Student: The site has a glutamate jutting from a helix, with leucines and a phenylalanine nearby. It belongs to a helix-turn-helix DNA-binding protein from metagenomes, possibly just one domain of it: MTDEVKITRQRGGNHHPLSVRLFILEHLESVGEDYIASMHRAFKDALDRVALEKGRRRRYHKPRYHSFEVKVNMLAREGLVEFTGREEESDRHQFDNWPVKPLRRYYRLK

The starting nanobody, numbered sequentially rather than by an antibody scheme, is: QVQLQESGGGLVQAGGSLRLSCAASGNTSGVLSLGWYRQAPGKEREFVAAIFYNGGTRYADSVKGRFTISRDNAKNTVYLQMNSLKPEDTAVYYCASLLAGYWGQGTQVTVSS

Predicted starting complex, target first:
């Protein structure tokens, strides 16, 4: 049996202590499947909860959507998550004159 | 920088109950998901139960309905309530952090028939 433990921590004032990669894996294990924007919102909420728990006056710096999306895509390329085949139309569109709503594409652990 | 310490193991008769505790200390910041794994002599370590950052839980089929995982946020402690114990539950039980790969030292559970 091995007791080896590996720790990755960021340093800096507003750098958050959470691994985006590990969060995505843990989140999908807990909920089954989800789409990227929903996971991104959940991650940002988790950061706020951690800041509150630690008594911080300042919120952690949060990754932008694209940065978060890259992490999901990397996990998919690594074979750790996969597109489930489920798509939904988003009920949000920032431009009223845009003819097509973005699609929600669901991922799960592979 | 996270230490996980299990407690609550011991010897119990079949049909009995035990409650295991896993206390987390050190830099426990962030999303912390904790789980229980067990290893019987000569067998591979197997998943038992997990509690996730959002309060969700998951159980191995072999323990569903008999084991309950819970968390006391004030104590940074996760519990495994084991009811209706069987000799097949005999193993060393390990607490682990799912996010960071931390493992405790293990606590022995022995269920006599």
């Amino acid at each position: 049996m091995t007791d080896e433990v590996k720790i990755t921590r960021q340093r800096g004032g507003n750098h958050h202590p959470l691994s985006v990669r590990l969060f995505i894996l843990e989140h999908l294990e807990s909920v089954g499947e989800d789409y990227i924007a929903s996971m991104h919102r959940a991650f940002k909420d988790a950061l706020d909860r951690v800041a509150l728990e630690k008594g911080r006056r300042r919120r952690y710096h949060k990754p932008r959507y694209h940065s978060f999306e890259v992490k999901v895509n990397m996990l998919a390329r690594e074979g750790l998550v996969e597109f489930t085949g489920r798509e939904e139309e988003s009920d949000r569109h920032q431009f009223d004159n845009w003819p097509v709503k973005p699609l929600r594409r669901y991922y799960r652990l592979k | 920088q996270v230490q996980l310490q299990e407690s609550g193991g011991g010897l119990v008769q079949a049909g009995g109950s035990l409650r295991l505790s896993c206390a987390a200390s050190g830099n426990t910041s962030g999303v912390l998901s904790l789980g229980w794994y067990r290893q019987a002599p000569g067998k591979e370590r197997e998943f038992v139960a997990a509690i996730f950052y959002n309060g969700g839980t998951r159980y191995a089929d072999s323990v569903k309905g008999r084991f309950t995982i819970s968390r006391d946020n004030a104590k940074n402690t996760v519990y495994l309530q084991m009811n209706s114990l069987k000799p097949e539950d005999t193993a060393v039980y390990y607490c682990a952090s799912l996010l960071a790969g931390y493992w405790g030292q293990g606590t022995q559970v022995t269920v006599s028939s």

Tutor: That glutamate is target E26, touched by binder S33 in CDR1 and L99 in CDR3. In CDR2, binder F52, Y53, N54 and R58 meet the same helix. Every structure and binding outcome here is computed, not measured.

Student: Is S29L/S33D/N54W/L99Y predicted to raise, lower or preserve binding?

Tutor: Lower it, with no reliable pose. Binder S33 and N54 originally hydrogen-bond to target E26 and S30. Aspartate may repel E26, but four simultaneous edits leave the cause open.

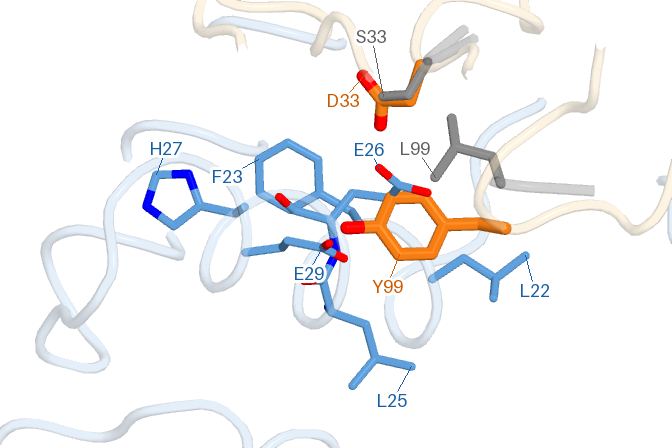
L99Y and S33D overlaid on the earlier pose near target E26 and E29, with old side chains gray, new ones orange and target residues blue. In every panel, a dashed line is a polar contact in that particular model; the discussion ignores those that don't recur across predictions.

Student: Would G30F/V31A/S33P/L99M be expected to bind weaker or stronger than the running best?

Tutor: Weaker, most likely, and its placement is uncertain. Alanine offers less than binder V31 for covering target L18 and F23, and proline lacks S33's hydroxyl. Either could contribute.

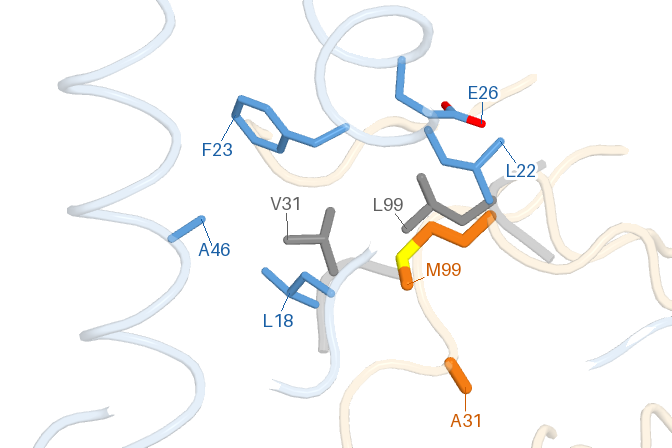
L99M and V31A overlaid on the earlier pose near target L18, F23 and E26.

Student: How is predicted binding affected by Y53H?

Tutor: Negatively, with no dependable pose. Binder Y53 rests against target F23 and H27 and hydrogen-bonds to H27. Histidine is shorter, so it may be unable to do both jobs.

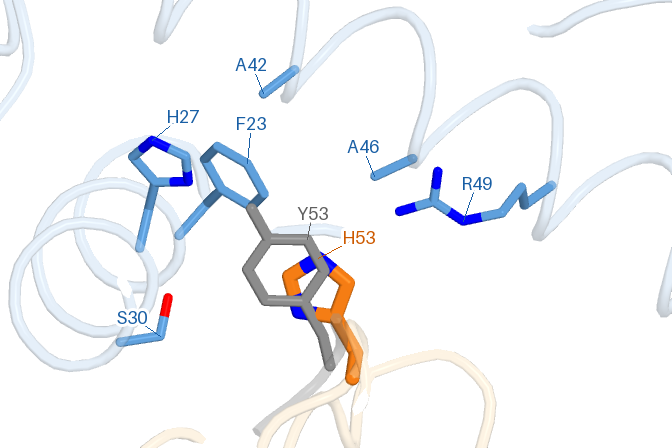
Y53H overlaid on the earlier pose near target F23 and H27.

Student: Does the model suggest N54T favours binding or disfavours it?

Tutor: Disfavours it, and the pose becomes doubtful. Binder N54 hydrogen-bonds to target S30. Threonine is polar too, but its shorter, branched side chain may miss that partner.

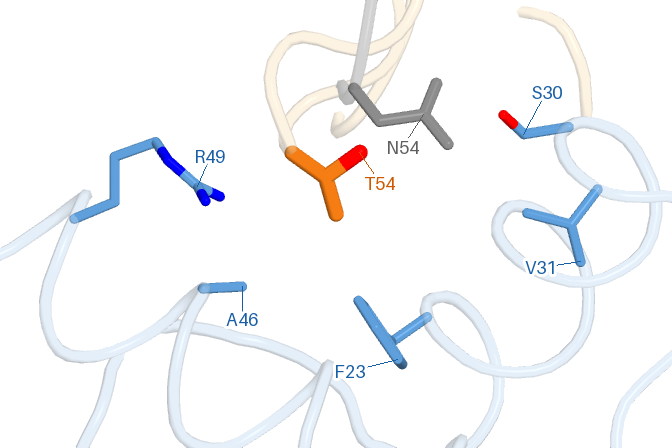
N54T near target S30 and V31.

Student: With F52L, is modelled binding tightened or loosened?

Tutor: Loosened, by the look of it, with no clear placement. Binder F52 lies across target E29 and S30, where a flat ring probably fits better than leucine. The starting design remains the running best.

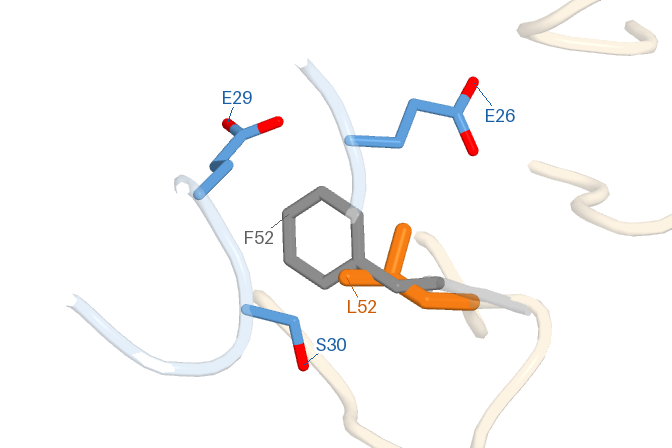
F52L near target E26, E29 and S30.

Student: Does L99Y alone raise, lower or preserve predicted binding?

Tutor: Raises it greatly, giving a new running best. Binder L99 meets only target E26, whereas tyrosine spans L25, E26 and E29 and hydrogen-bonds to E29. The pose also shifts: binder S29 reaches target P17, binder L32 replaces V31 against target L18, and binder N73 bonds to target E53. The added reach plausibly drives this, and the first trial's other edits apparently masked it.

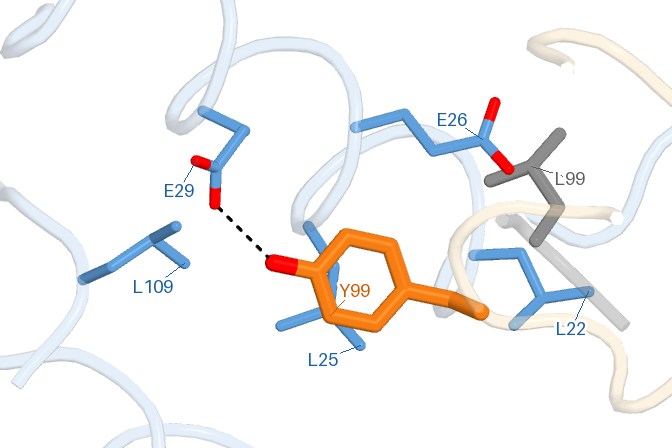
L99Y near target L25, E26 and E29, with the old binder overlaid on the new pose.

Student: Would L32K/N54H/Y99F/A100V be predicted to bind weaker or stronger?

Tutor: Much weaker, without a trustworthy pose. Lysine puts charge where binder L32 touches hydrophobic target L18 and F23. The hydrogen bonds from binder N54 and Y99 are also at stake, so blame stays unassigned.

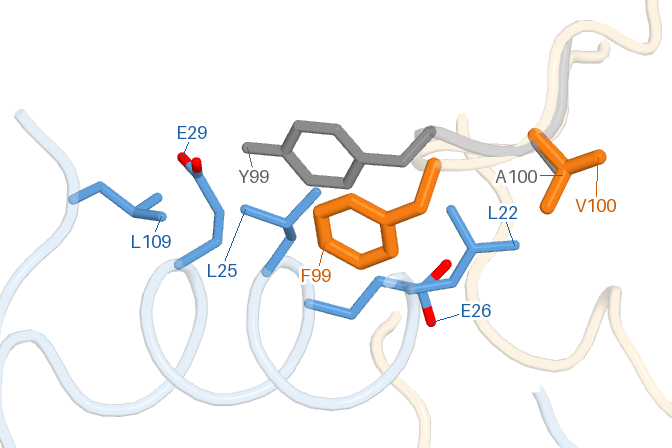
Y99F and A100V overlaid on the earlier pose near target L22, L25 and E29.

Student: How does L98N affect computed binding?

Tutor: Very negatively, and no convincing pose emerges. Binder L98 has no consistent contact with the target, so contacts don't explain this.

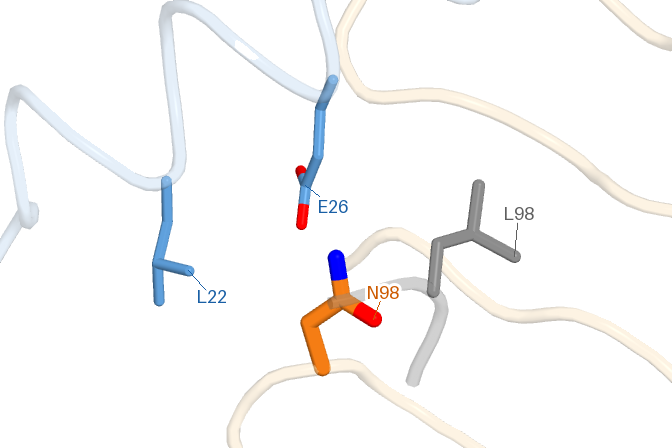
L98N overlaid on the earlier pose near target L22 and E26.

Student: Is G30T/Y53F expected to favour binding or disfavour it?

Tutor: Disfavour it. Threonine at binder position 30 only grazes target P17, no advance on glycine. Binder F53 leaves target F23 and H27 and lies against A46, R49 and V50. Losing the hydroxyl that could hold it to H27 is a plausible cause, though not isolated.

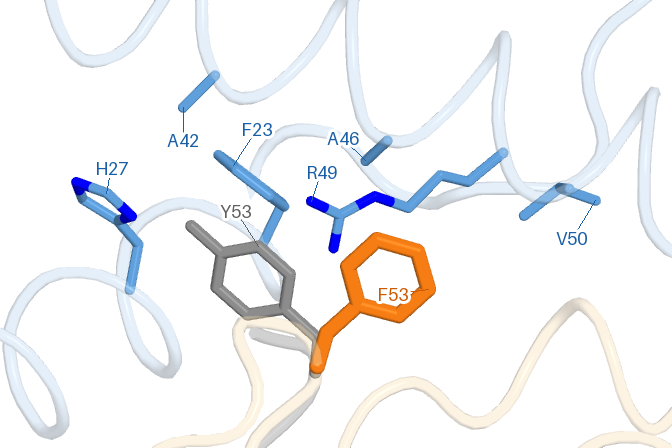
Y53F near target F23, H27, A46, R49 and V50.

Student: With L32N, is predicted binding tightened or loosened?

Tutor: Loosened sharply, leaving the pose unresolved. Binder L32 covers target L18 and F23, and a polar amide presumably suits that oily surface poorly.

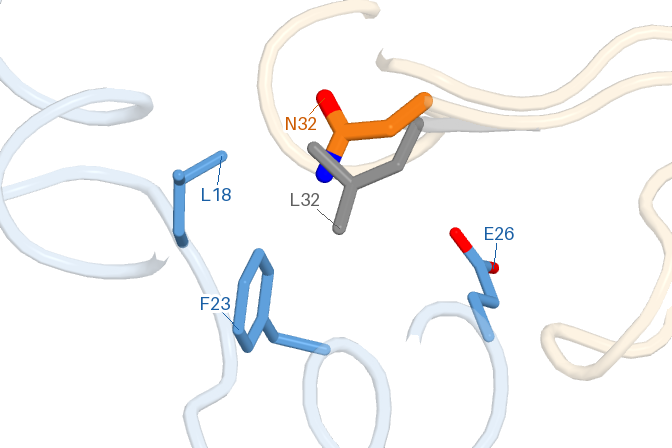
L32N overlaid on the earlier pose near target L18 and F23.

Student: Should we expect S29P/F52L to raise, lower or preserve binding?

Tutor: Lower it greatly, with no credible pose predicted. Proline cannot copy binder S29's hydrogen bond to target K54. But F52L already fares worse alone, so proline's share is unknown.

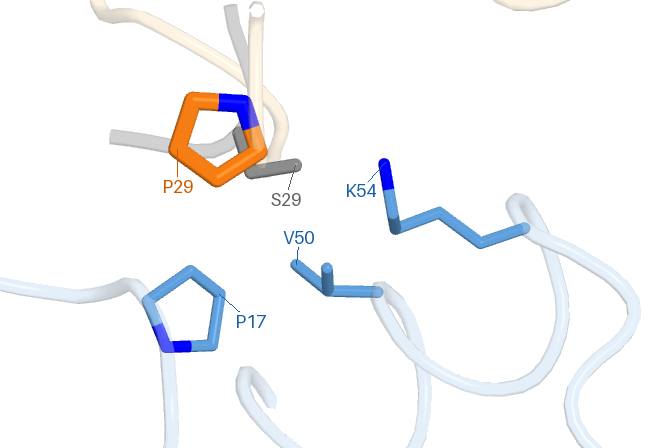
S29P overlaid on the earlier pose near target P17 and K54.

Student: Would N54K bind weaker or stronger in the model?

Tutor: Far weaker, with uncertain placement. Lysine may overshoot binder N54's partner, target S30. Together with threonine's result, that suggests the amide's size and shape matter.

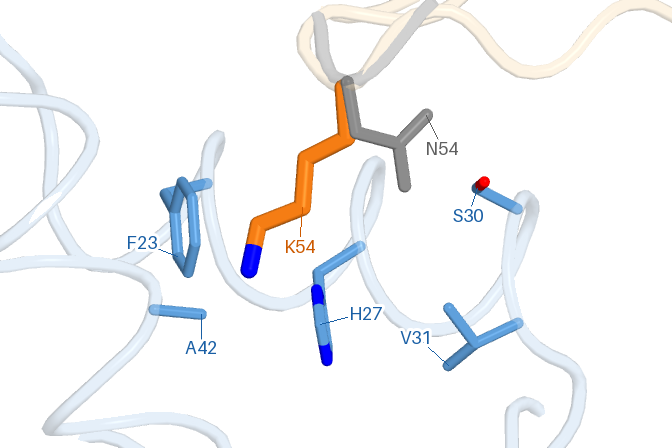
N54K overlaid on the earlier pose near target H27, S30 and V31.

Student: How is predicted binding affected by G30N/R58K/L98N/Y99F?

Tutor: Positively, and all four edits carry forward. Where glycine only brushes the target, binder N30 hydrogen-bonds to the backbone of target P17 and S19 and nestles against L18, S19 and L22. Binder K58 keeps arginine's salt bridge and backbone bond to target E29. Binder F99 gives up its hydrogen bond to E29 but adds target L109, while binder S33 loses some contact with E26.

Binder N98 still has no steady partner, yet the edit that hurts alone is tolerated here. N30 is an appealing explanation for the gain, but this trial cannot separate the four.

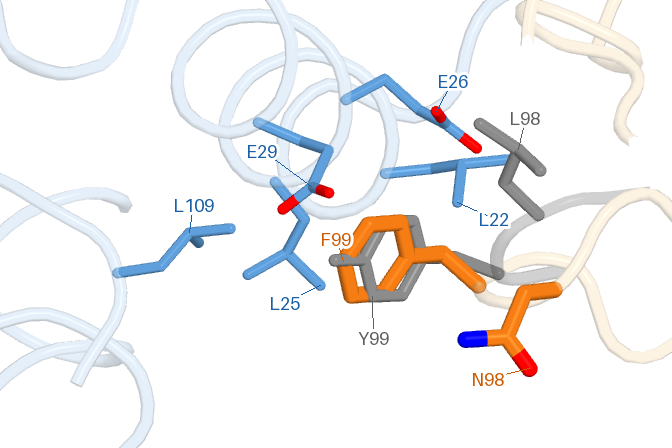
Y99F and L98N near target L25, E26, E29 and L109.

Student: Does N30R favour or disfavour modelled binding?

Tutor: Strongly disfavours it. Arginine merely skims target S19 and L22, and both of N30's bonds to the target backbone vanish. Binder S33 regains a backbone bond to target E26, evidently too little compensation. A compact amide seems to fit this loop much better.

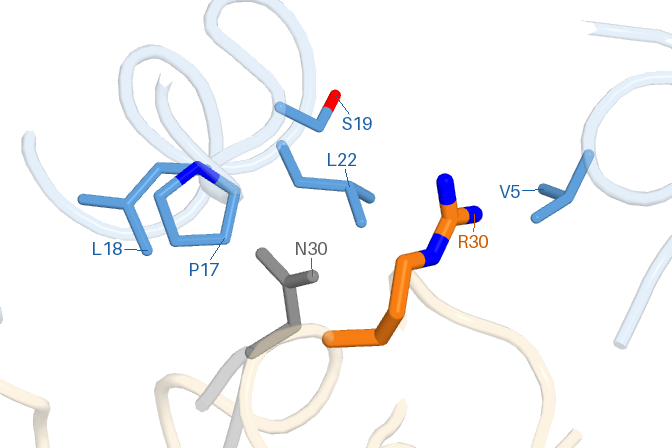
N30R near target P17, L18, S19 and L22.

Student: With F99V, is binding predicted to tighten or loosen?

Tutor: To loosen considerably, with no reliable pose. Binder F99 spans target L25, E26, E29 and L109. Valine is probably too short, echoing tyrosine's advantage over leucine.

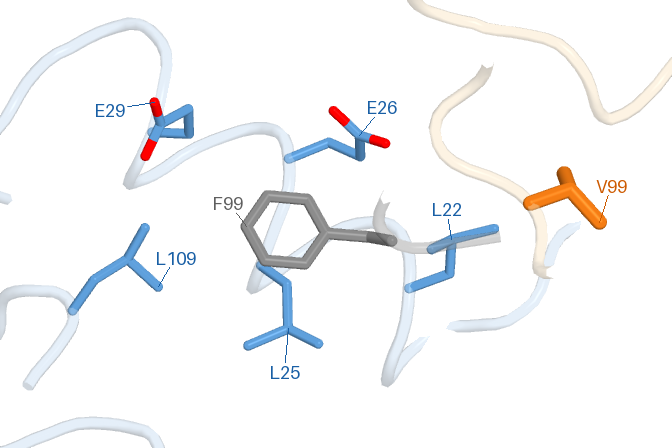
F99V overlaid on the earlier pose near target L25, E26, E29 and L109.

Student: Does F52Y/Y53Q/N54Q/A100I raise, lower or preserve computed binding?

Tutor: Lowers it steeply, and the pose is in doubt. Three neighbouring CDR2 residues that hold target F23, H27, E29 and S30 change at once. Losing Y53's ring or lengthening N54 could matter, but neither is singled out.

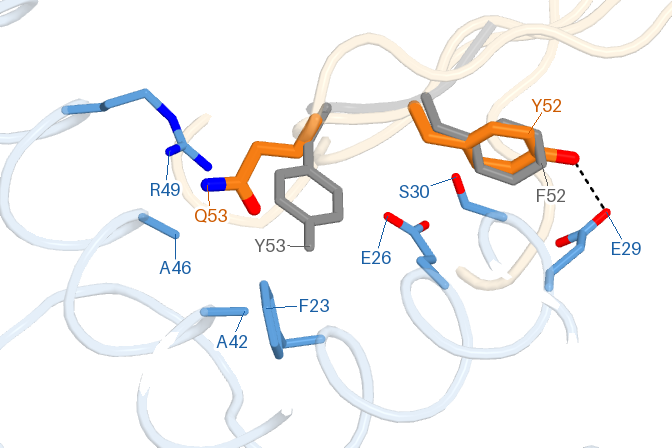
Y53Q and F52Y near target F23, E29 and S30.

Student: Would G56N/F99R be expected to bind weaker or stronger than the running best?

Tutor: Stronger, most likely, so both edits are kept. Binder R99 forms salt bridges with target E26 and E29 while lying along L22, L25 and E26. Its long stem suits the leucines and its charged tip the glutamates. Binder N56 hydrogen-bonds to the backbone of target S30, which glycine only grazes. The contact with target L109 and binder K58's salt bridge to E29 are lost. Either edit, or both, may supply the gain.

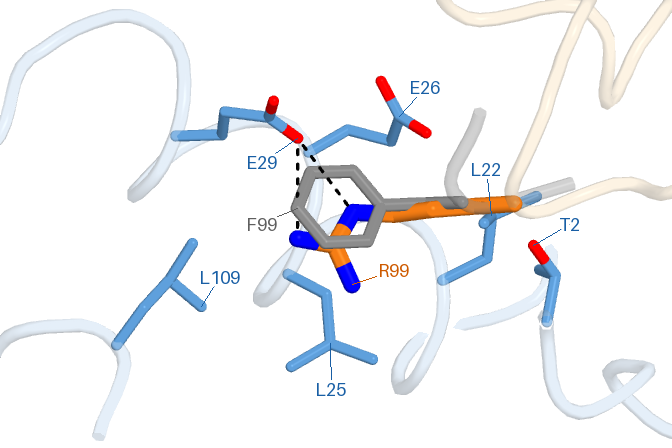
F99R near target L22, L25, E26 and E29.

Student: How does F52N/K58G affect predicted binding?

Tutor: Very negatively, with no dependable placement. It removes binder F52's ring from target E29 and S30, along with the lysine that bonds to E29's backbone. The ring's loss fits the F52L result, though glycine may contribute.

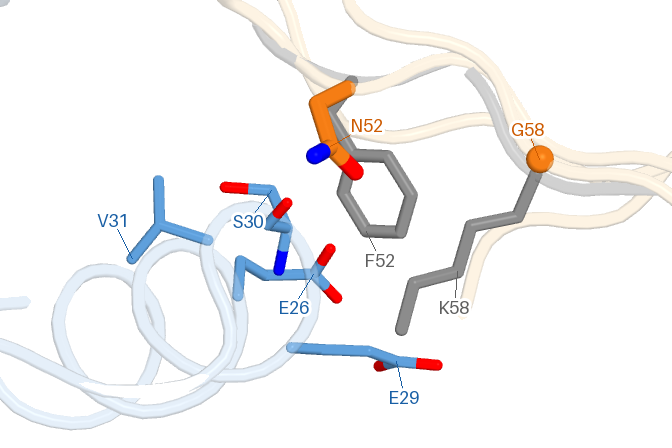
F52N and K58G overlaid on the earlier pose near target E29 and S30.

Student: Is N30L/Y53F predicted to favour binding or disfavour it?

Tutor: Disfavour it heavily. Leucine's side chain cannot make N30's hydrogen bonds and hardly reaches target P17 and L22. Binder F53 again abandons target F23 and H27 for A46, R49 and V50. Binder R99 also loses its salt bridge to target E26, and binder R71 comes near the like-charged target R49. Both edits remove polar anchors, so both are suspects.

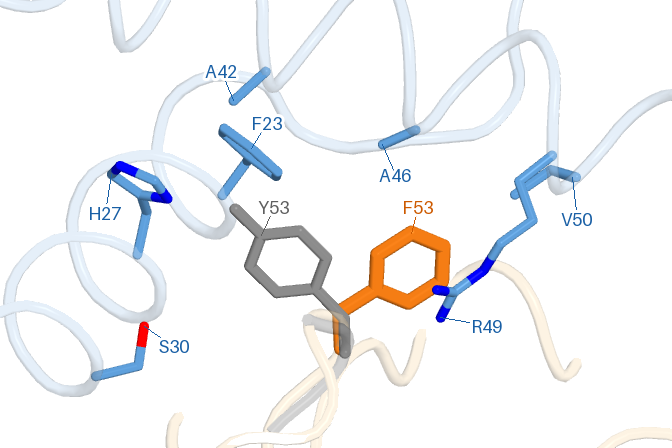
Y53F near target H27, A46, R49 and V50.

Student: Which design comes out best overall?

Tutor: The one carrying G30N/G56N/R58K/L98N/L99R. Its modelled interface is confident, and its predicted binding is far better than the starting design's: QVQLQESGGGLVQAGGSLRLSCAASGNTSNVLSLGWYRQAPGKEREFVAAIFYNGNTKYADSVKGRFTISRDNAKNTVYLQMNSLKPEDTAVYYCASNRAGYWGQGTQVTVSS

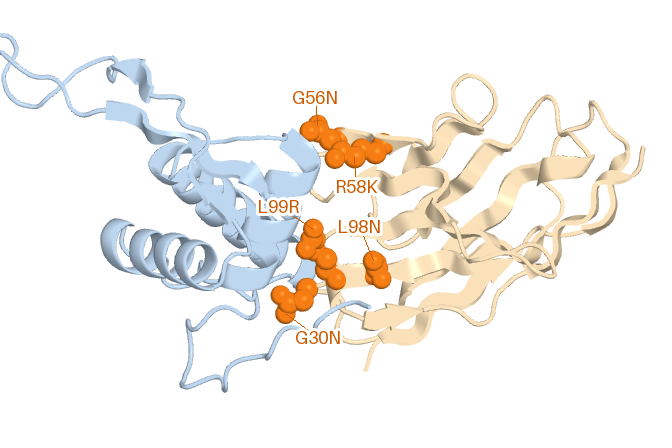
The final complex, with the target pale blue, the binder pale orange and side chains that differ from the start as orange spheres.

Student: What does this target want from a binder?

Tutor: The predictions favour a long side chain at binder position 99, covering target L25, E26 and E29. Aromatics serve, and the best design uses arginine to pair with both glutamates. In CDR1, they favour N30 against the backbone of target P17 and S19, and hydrophobic L32 against target L22 and F23. In CDR2, they favour F52's ring over target E29 and S30, Y53's ring and hydroxyl at target F23 and H27, and N54's amide at target S30.

Binder S33, N56, K58 and N98 add hydrogen bonds in the final model, the last to target T2, but none has its benefit isolated, and L98N depends on context. The predictions argue against shrinking positions 52, 53 or 99, making position 32 polar, or trading the asparagine at 30 for arginine or the one at 54 for threonine or lysine.